Redesigning a minibinder against FAM136A

The target was protein FAM136A from Panheteroptera.

Target sequence: MVDAQARKAEDAMKKLINEVDLQYLRKIQANMHRCAARCCDSTTDSMEQVHNCVQKCSITLKEAEAIVQNEFNSTQDRFQRCVMECNDTVRDRIGAAPTESEMLKHQNDFESCASKCVDKHVALLPTMMKRMKELLASKQQSSALYYPS

Starting binder: MSLLLSIIIEFMPVLILIQMMPPFPLSEDELERRIKYLEKAAKKFEKFIKDVEDDDDDDDDDEEKELKFAKSQLKKINSALKTFKKRLKKAKKK

Structure prediction before any mutation:
Amino acid sequence: MVDAQARKAEDAMKKLINEVDLQYLRKIQANMHRCAARCCDSTTDSMEQVHNCVQKCSITLKEAEAIVQNEFNSTQDRFQRCVMECNDTVRDRIGAAPTESEMLKHQNDFESCASKCVDKHVALLPTMMKRMKELLASKQQSSALYYPS
Amino acid sequence: MSLLLSIIIEFMPVLILIQMMPPFPLSEDELERRIKYLEKAAKKFEKFIKDVEDDDDDDDDDEEKELKFAKSQLKKINSALKTFKKRLKKAKKK
Repeated sequence: MVDAQARKAEDAMKKLINEVDLQYLRKIQANMHRCAARCCDSTTDSMEQVHNCVQKCSITLKEAEAIVQNEFNSTQDRFQRCVMECNDTVRDRIGAAPTESEMLKHQNDFESCASKCVDKHVALLPTMMKRMKELLASKQQSSALYYPS
Repeated sequence: MSLLLSIIIEFMPVLILIQMMPPFPLSEDELERRIKYLEKAAKKFEKFIKDVEDDDDDDDDDEEKELKFAKSQLKKINSALKTFKKRLKKAKKK
């Protein structure tokens, strides 16, 4: 039962990352490649200078990817702690010799608790998306203007 | 896009739920389902780790962080696999 809710959360996360990619990450990556191509157009720089120029072109994309990675990691850590608390609470309530009826109740208690964790996780996705959009929009503007010397 | 991010999105949060050892018994079918899912996830993380480690050894900070995360996740997955496989073997002996 809770697995179906978790799969819905995964689907929502997949849609979110595709939107972030289309609106921000892919555009920043395209700017990185244009920057690198300009580095390679030099006829006066040494091979080492061109290599360093190309490497500098990736800085904004790496920062943008880190922003996305950090948001996903933070959200998943909170979800994991929520589910771990559910598991620990149920474990503390199980006696030495539970009946089948008592064990079924404990299983239902865990699934109800974990379902609330999933709902909380899904409810936070719009806030996470808004924060990522704000941070990535700033990086997208910087990426369009960036030109290493 | 980072390959690690793709793996994370594909498996989390279901991975978080199914790698935990619940305090209640699991059926043989549920143990087999969890083992199959965890093996699929482990292969994805193993391939990522191998691909990154086979690449040029100029370690940058971003690749090092991704490797550390992937190895940590794989360790958790393998620990869960070991436990679930033990339980499945015990359940089949009944």

Every structure and binding outcome here came from computational prediction rather than measurement.

The first step, L5→I/F24→M in the binder, was predicted to diminish binding. In helix 1, isoleucine kept target V68 and F72 but traded I17 for Q69. Loop residue F24 had rested against target M103, Q107 and F110, whereas methionine reached only Q107. Either replacement could have been responsible, and the starting design remained the incumbent.

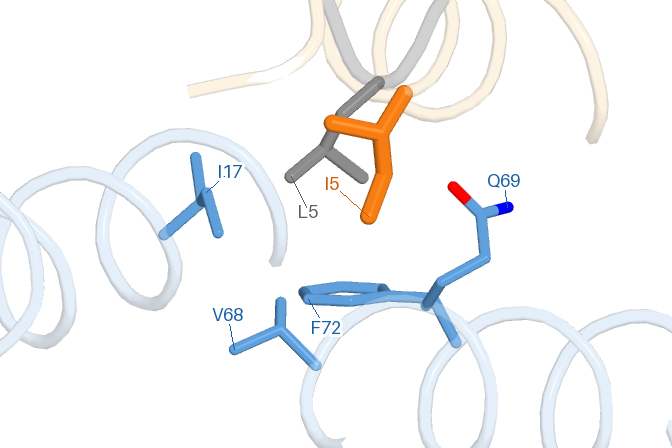
Binder L5→I is shown with the old side chain gray, the new one orange, and target I17, V68, Q69 and F72 blue. Here and below, any dashes link polar atoms that lie close in one sampled model; the text counts only contacts that most of the models share.

Next came S2→E/F24→E, predicted to destabilize the complex severely. Binder S2 had only grazed target E65 and Q69, while F24 occupied a largely nonpolar patch. A charge would plausibly be unwelcome there, but the binder could not be placed reliably, leaving the cause uncertain.

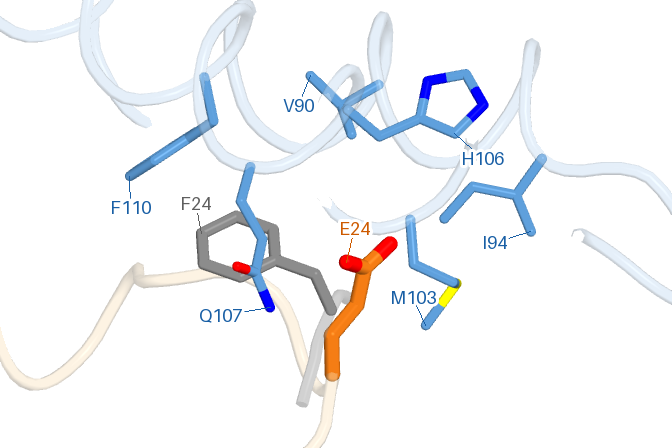
Binder F24→E is shown near target M103, Q107 and F110.

I16→V, in binder helix 2, was predicted to diminish binding. Valine still met target F79 and Q80, though with one carbon fewer it may have filled the space less well. The hydrogen bond from the backbone of binder M21 to target R91 also disappeared.

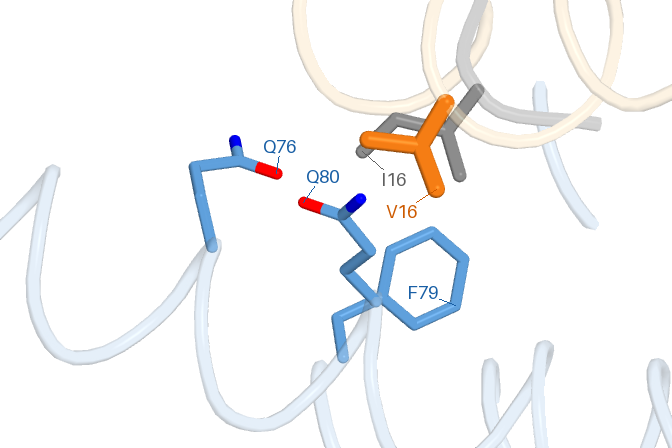
Binder I16→V appears with target Q76, F79 and Q80.

With I18→R/K76→H, predicted binding was essentially unchanged. In helix 2, arginine turned a glancing contact with target D3 into a salt bridge, but sat near the positive target R7, which may have offset the gain. In helix 4, histidine lost lysine's faint contact with target Q80. Neither replacement was kept.

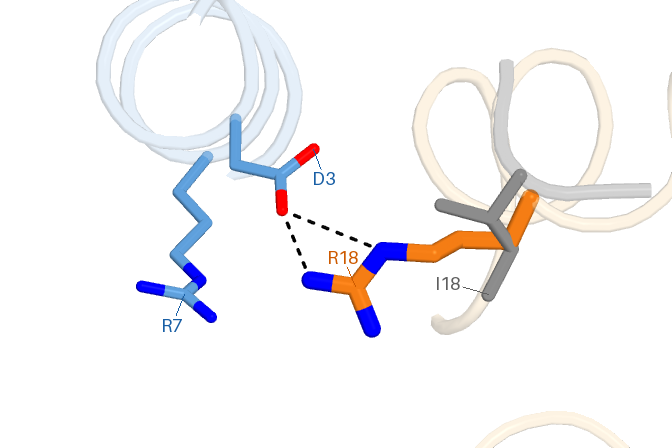
Binder I18→R is drawn beside target D3 and R7.

The step I8→Q/R33→K left predicted stability about level. Binder I8, in helix 1, had brushed target Q69, N73 and Q76, and glutamine hydrogen-bonded to all three. In helix 3, however, lysine lost arginine's salt bridge to target D3. The effects may have cancelled, and the incumbent stayed.

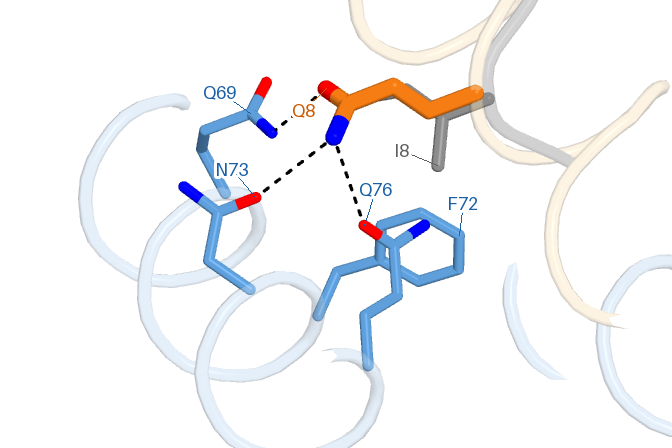
Binder I8→Q is shown with target Q69, F72, N73 and Q76.

I8→N alone made no appreciable difference to predicted binding and was not retained. The shorter amide hydrogen-bonded only to target Q69. An exposed hydrogen bond competes with water, which may explain why it offered little over isoleucine's light touch.

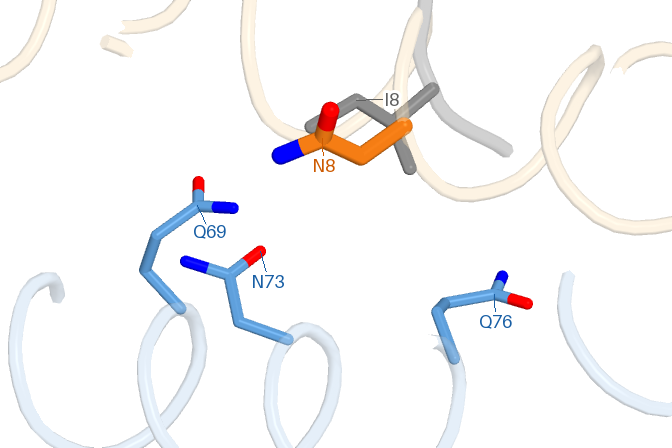
Binder I8→N appears beside target Q69, N73 and Q76.

P23→W was predicted to destabilize the complex greatly. This binder loop proline had nestled against target V90, R91 and I94. The tryptophan variant gave no trustworthy arrangement to inspect, but a bulky ring and a less constrained backbone could both have spoiled the fit.

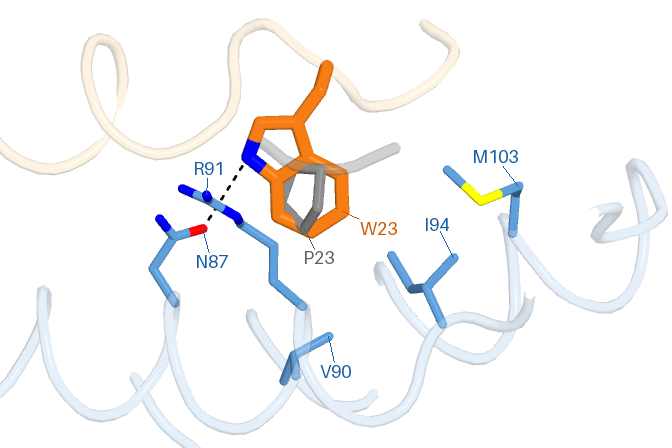
Binder P23→W is drawn near target V90, R91 and I94.

A drop in predicted binding followed F24→Q. Glutamine lay against target Q107 and hydrogen-bonded to it, but gave up phenylalanine's contacts with target M103 and F110. The polar bond apparently could not make up for the ring's broad nonpolar surface.

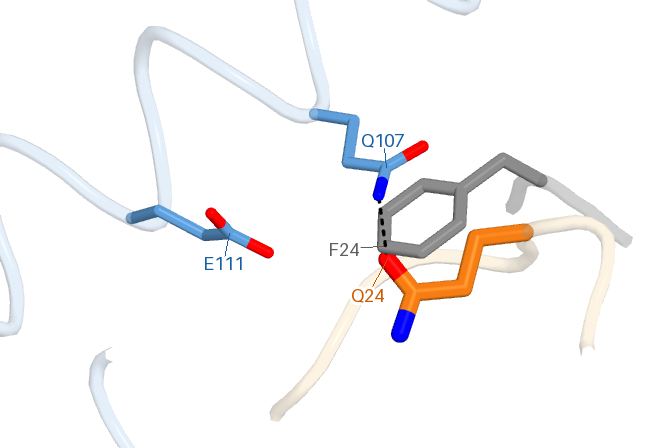
Binder F24→Q is shown with target Q107 and E111, the old binder overlaid on the new pose.

F24→N was also predicted to diminish binding. Asparagine likewise bonded to target Q107 and missed M103 and F110. With either amide, the backbone of binder M21 lost its hydrogen bond to target N87, suggesting that F24 helped seat the surrounding loop.

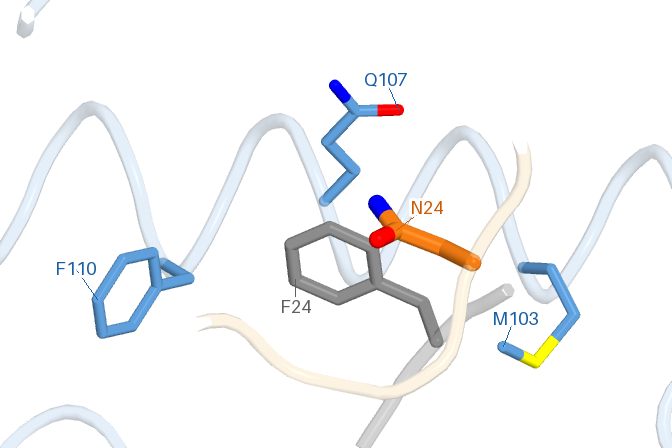
Binder F24→N appears with target M103, Q107 and F110.

For P23→Y, the prediction was a less stable complex. Tyrosine leaned on target N87 and hydrogen-bonded to it, abandoning proline's contacts with V90, R91 and I94. Binder L17 also lost target F79. As with tryptophan, a large aromatic seemed a poor substitute for the compact ring.

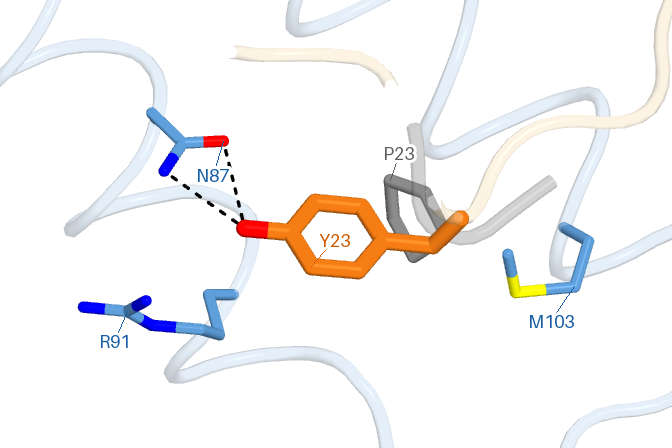
Binder P23→Y is shown with target N87, R91 and M103, the old binder overlaid on the new pose.

P25→L was predicted to diminish binding sharply. The binder's proline had touched target M103, and the variant had no dependable placement. Since leucine is also nonpolar, the missing ingredient may have been proline's restraint on the loop backbone.

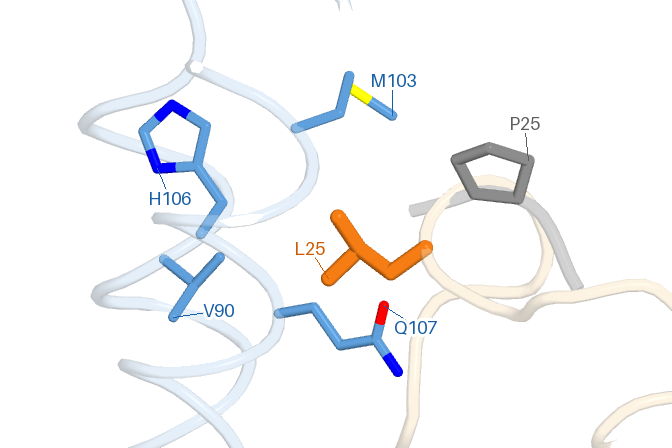
Binder P25→L is drawn near target M103, H106 and Q107.

M21→I was predicted to boost binding, and this design became the incumbent. Both residues hydrogen-bonded to target N87 and R91 through the binder's loop backbone, so the local contacts did not explain the gain. Branched isoleucine may have steadied the loop, and elsewhere binder I16 picked up target Q76.

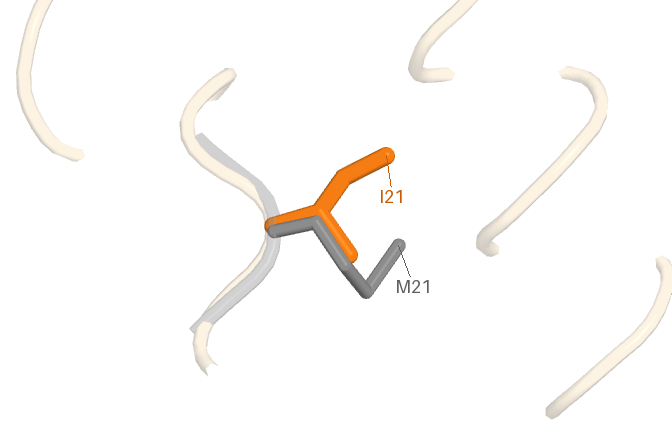
Binder M21→I is shown with no target residue close enough to draw.

On that background, L17→I/P23→V was predicted to destabilize the complex. In helix 2, isoleucine kept target V2 and F79 but lost A6 and V83. Valine preserved proline's partners, although the backbone of binder I21 let go of target R91. Altered packing or a looser loop could each have contributed.

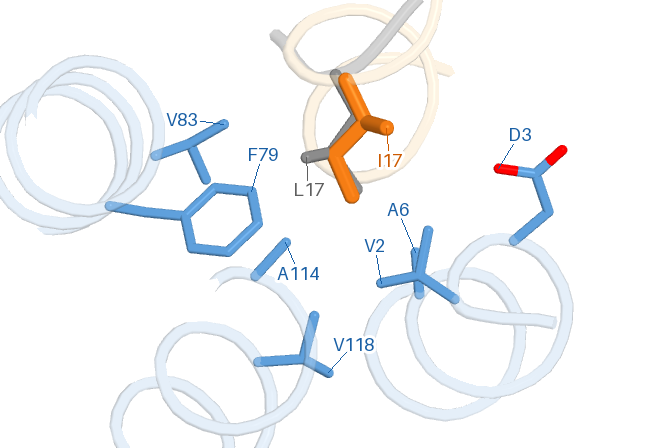
Binder L17→I appears among target V2, A6, F79 and V83.

The pair I8→Q/F69→Q was predicted to boost binding greatly, and both were carried forward. Binder Q8 hydrogen-bonded to target Q69, which isoleucine had simply rested against, and also met target F72. In helix 4, binder Q69 hydrogen-bonded to target N73, which phenylalanine had scarcely reached. Amides can both donate and accept hydrogen bonds, which plausibly suited this polar stretch. Neither replacement was tried alone, and I8→Q had earlier belonged to a neutral pair, so the credit went to the combination.

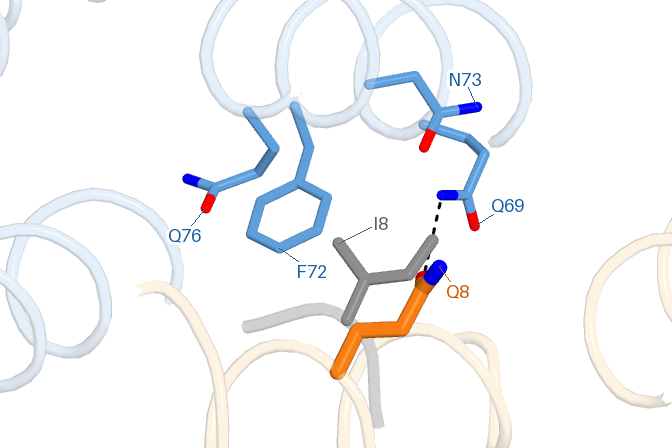
Binder I8→Q is drawn with target Q69, F72, N73 and Q76.

E30→V, in binder helix 3, diminished predicted binding relative to the new incumbent. Glutamate had lain against target M1, while valine found no lasting partner. The salt bridge from binder R33 to target D3 vanished too, so E30 may have helped position that arginine.

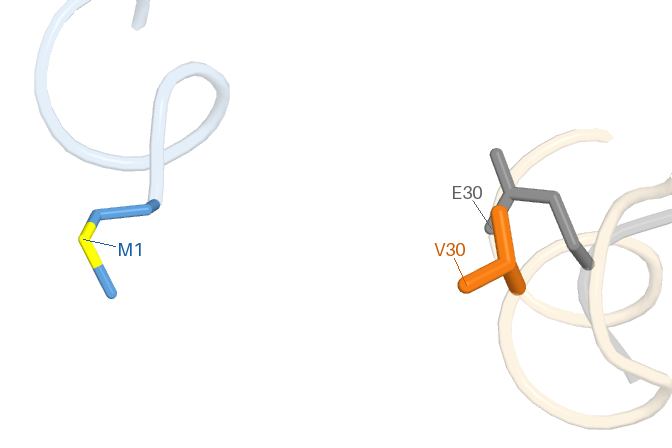
Binder E30→V is shown beside target M1.

P25→L/E30→Q was predicted to destabilize the complex substantially. Leucine kept target M103 and added Q107, while glutamine left target M1 and only skimmed Q107 and E111. Binder P23 lost target V90, and binder I21 lost its backbone bond to target N87, suggesting a displaced loop.

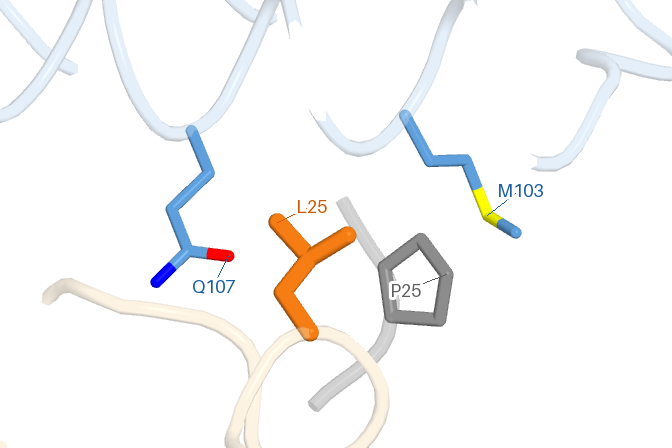
Binder P25→L appears with target M103 and Q107.

Applied alone to this incumbent, P25→L again brought a steep fall in predicted binding. Leucine met target Q107 instead of M103, and binder M20 lost target N87 and F110. The replacement was thus damaging without any change at binder position 30, consistent with proline shaping the loop.

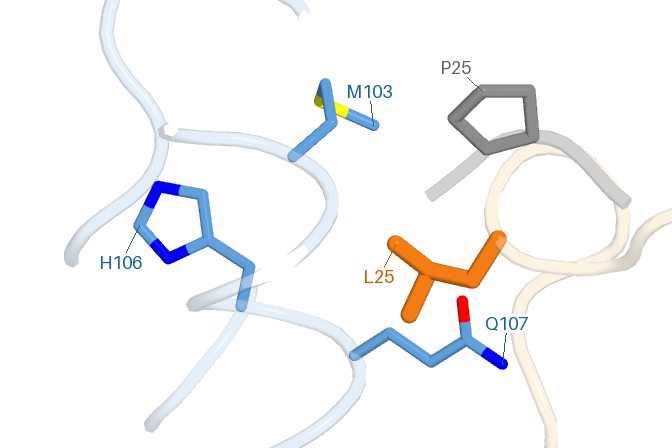
Binder P25→L is shown beside target M103, H106 and Q107.

L17→I/F24→E was predicted to diminish binding markedly. Isoleucine kept target V2 and F79 but again lost V83. Glutamate hardly reached target M103 and gave up Q107 and F110. Both losses echoed earlier steps, though their shares could not be separated.

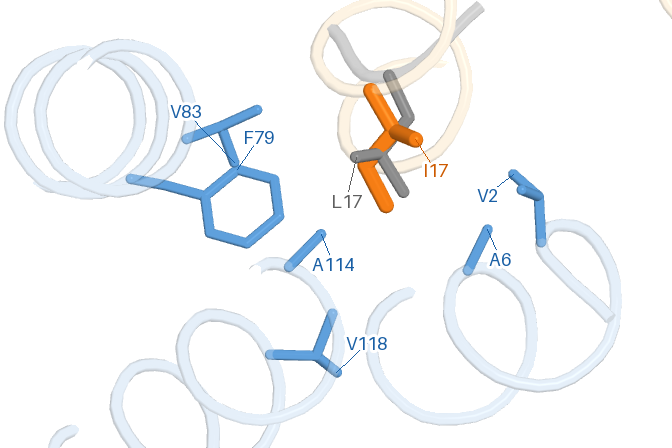
Binder L17→I is drawn with target V2, F79 and V83.

The best design overall carried I8→Q/M21→I/F69→Q. It had a confidently modelled interface and was predicted to bind far better than the start.

Final binder: MSLLLSIQIEFMPVLILIQMIPPFPLSEDELERRIKYLEKAAKKFEKFIKDVEDDDDDDDDDEEKELKQAKSQLKKINSALKTFKKRLKKAKKK

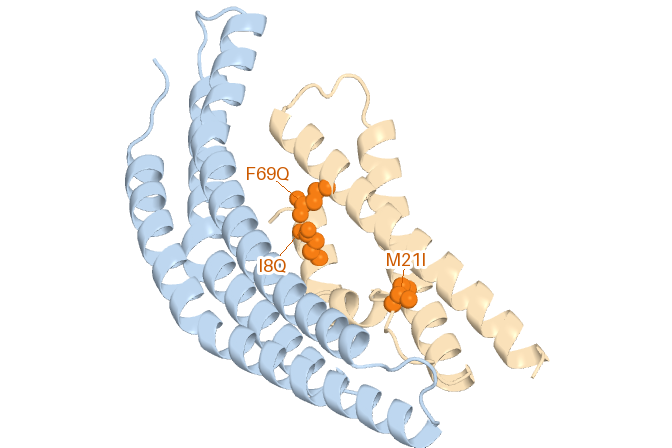
The final complex is shown with the target pale blue, the binder pale orange, and the side chains that differ from the start as orange spheres.

Taken together, the predictions favored a nonpolar binder face with polar partners at its edge. Binder L5, M12, P13, I16, L17 and M20 covered the target surface around F72, F79, V83 and M84, with isoleucine preferred to valine at 16. At the edge, glutamines at binder positions 8 and 69 together suited target Q69 and N73, while binder E30 and R33 engaged target M1 and D3.

In the binder loop, the predictions favored isoleucine at 21, its backbone bonded to target N87, and compact proline at 23 against target V90, R91 and I94. They also favored aromatic F24 across target M103, Q107 and F110, followed by proline at 25. They argued against large aromatics at binder position 23, polar or charged side chains at 24, leucine at 25 and valine at 30, and, less certainly, isoleucine at 17, which was tried only in pairs.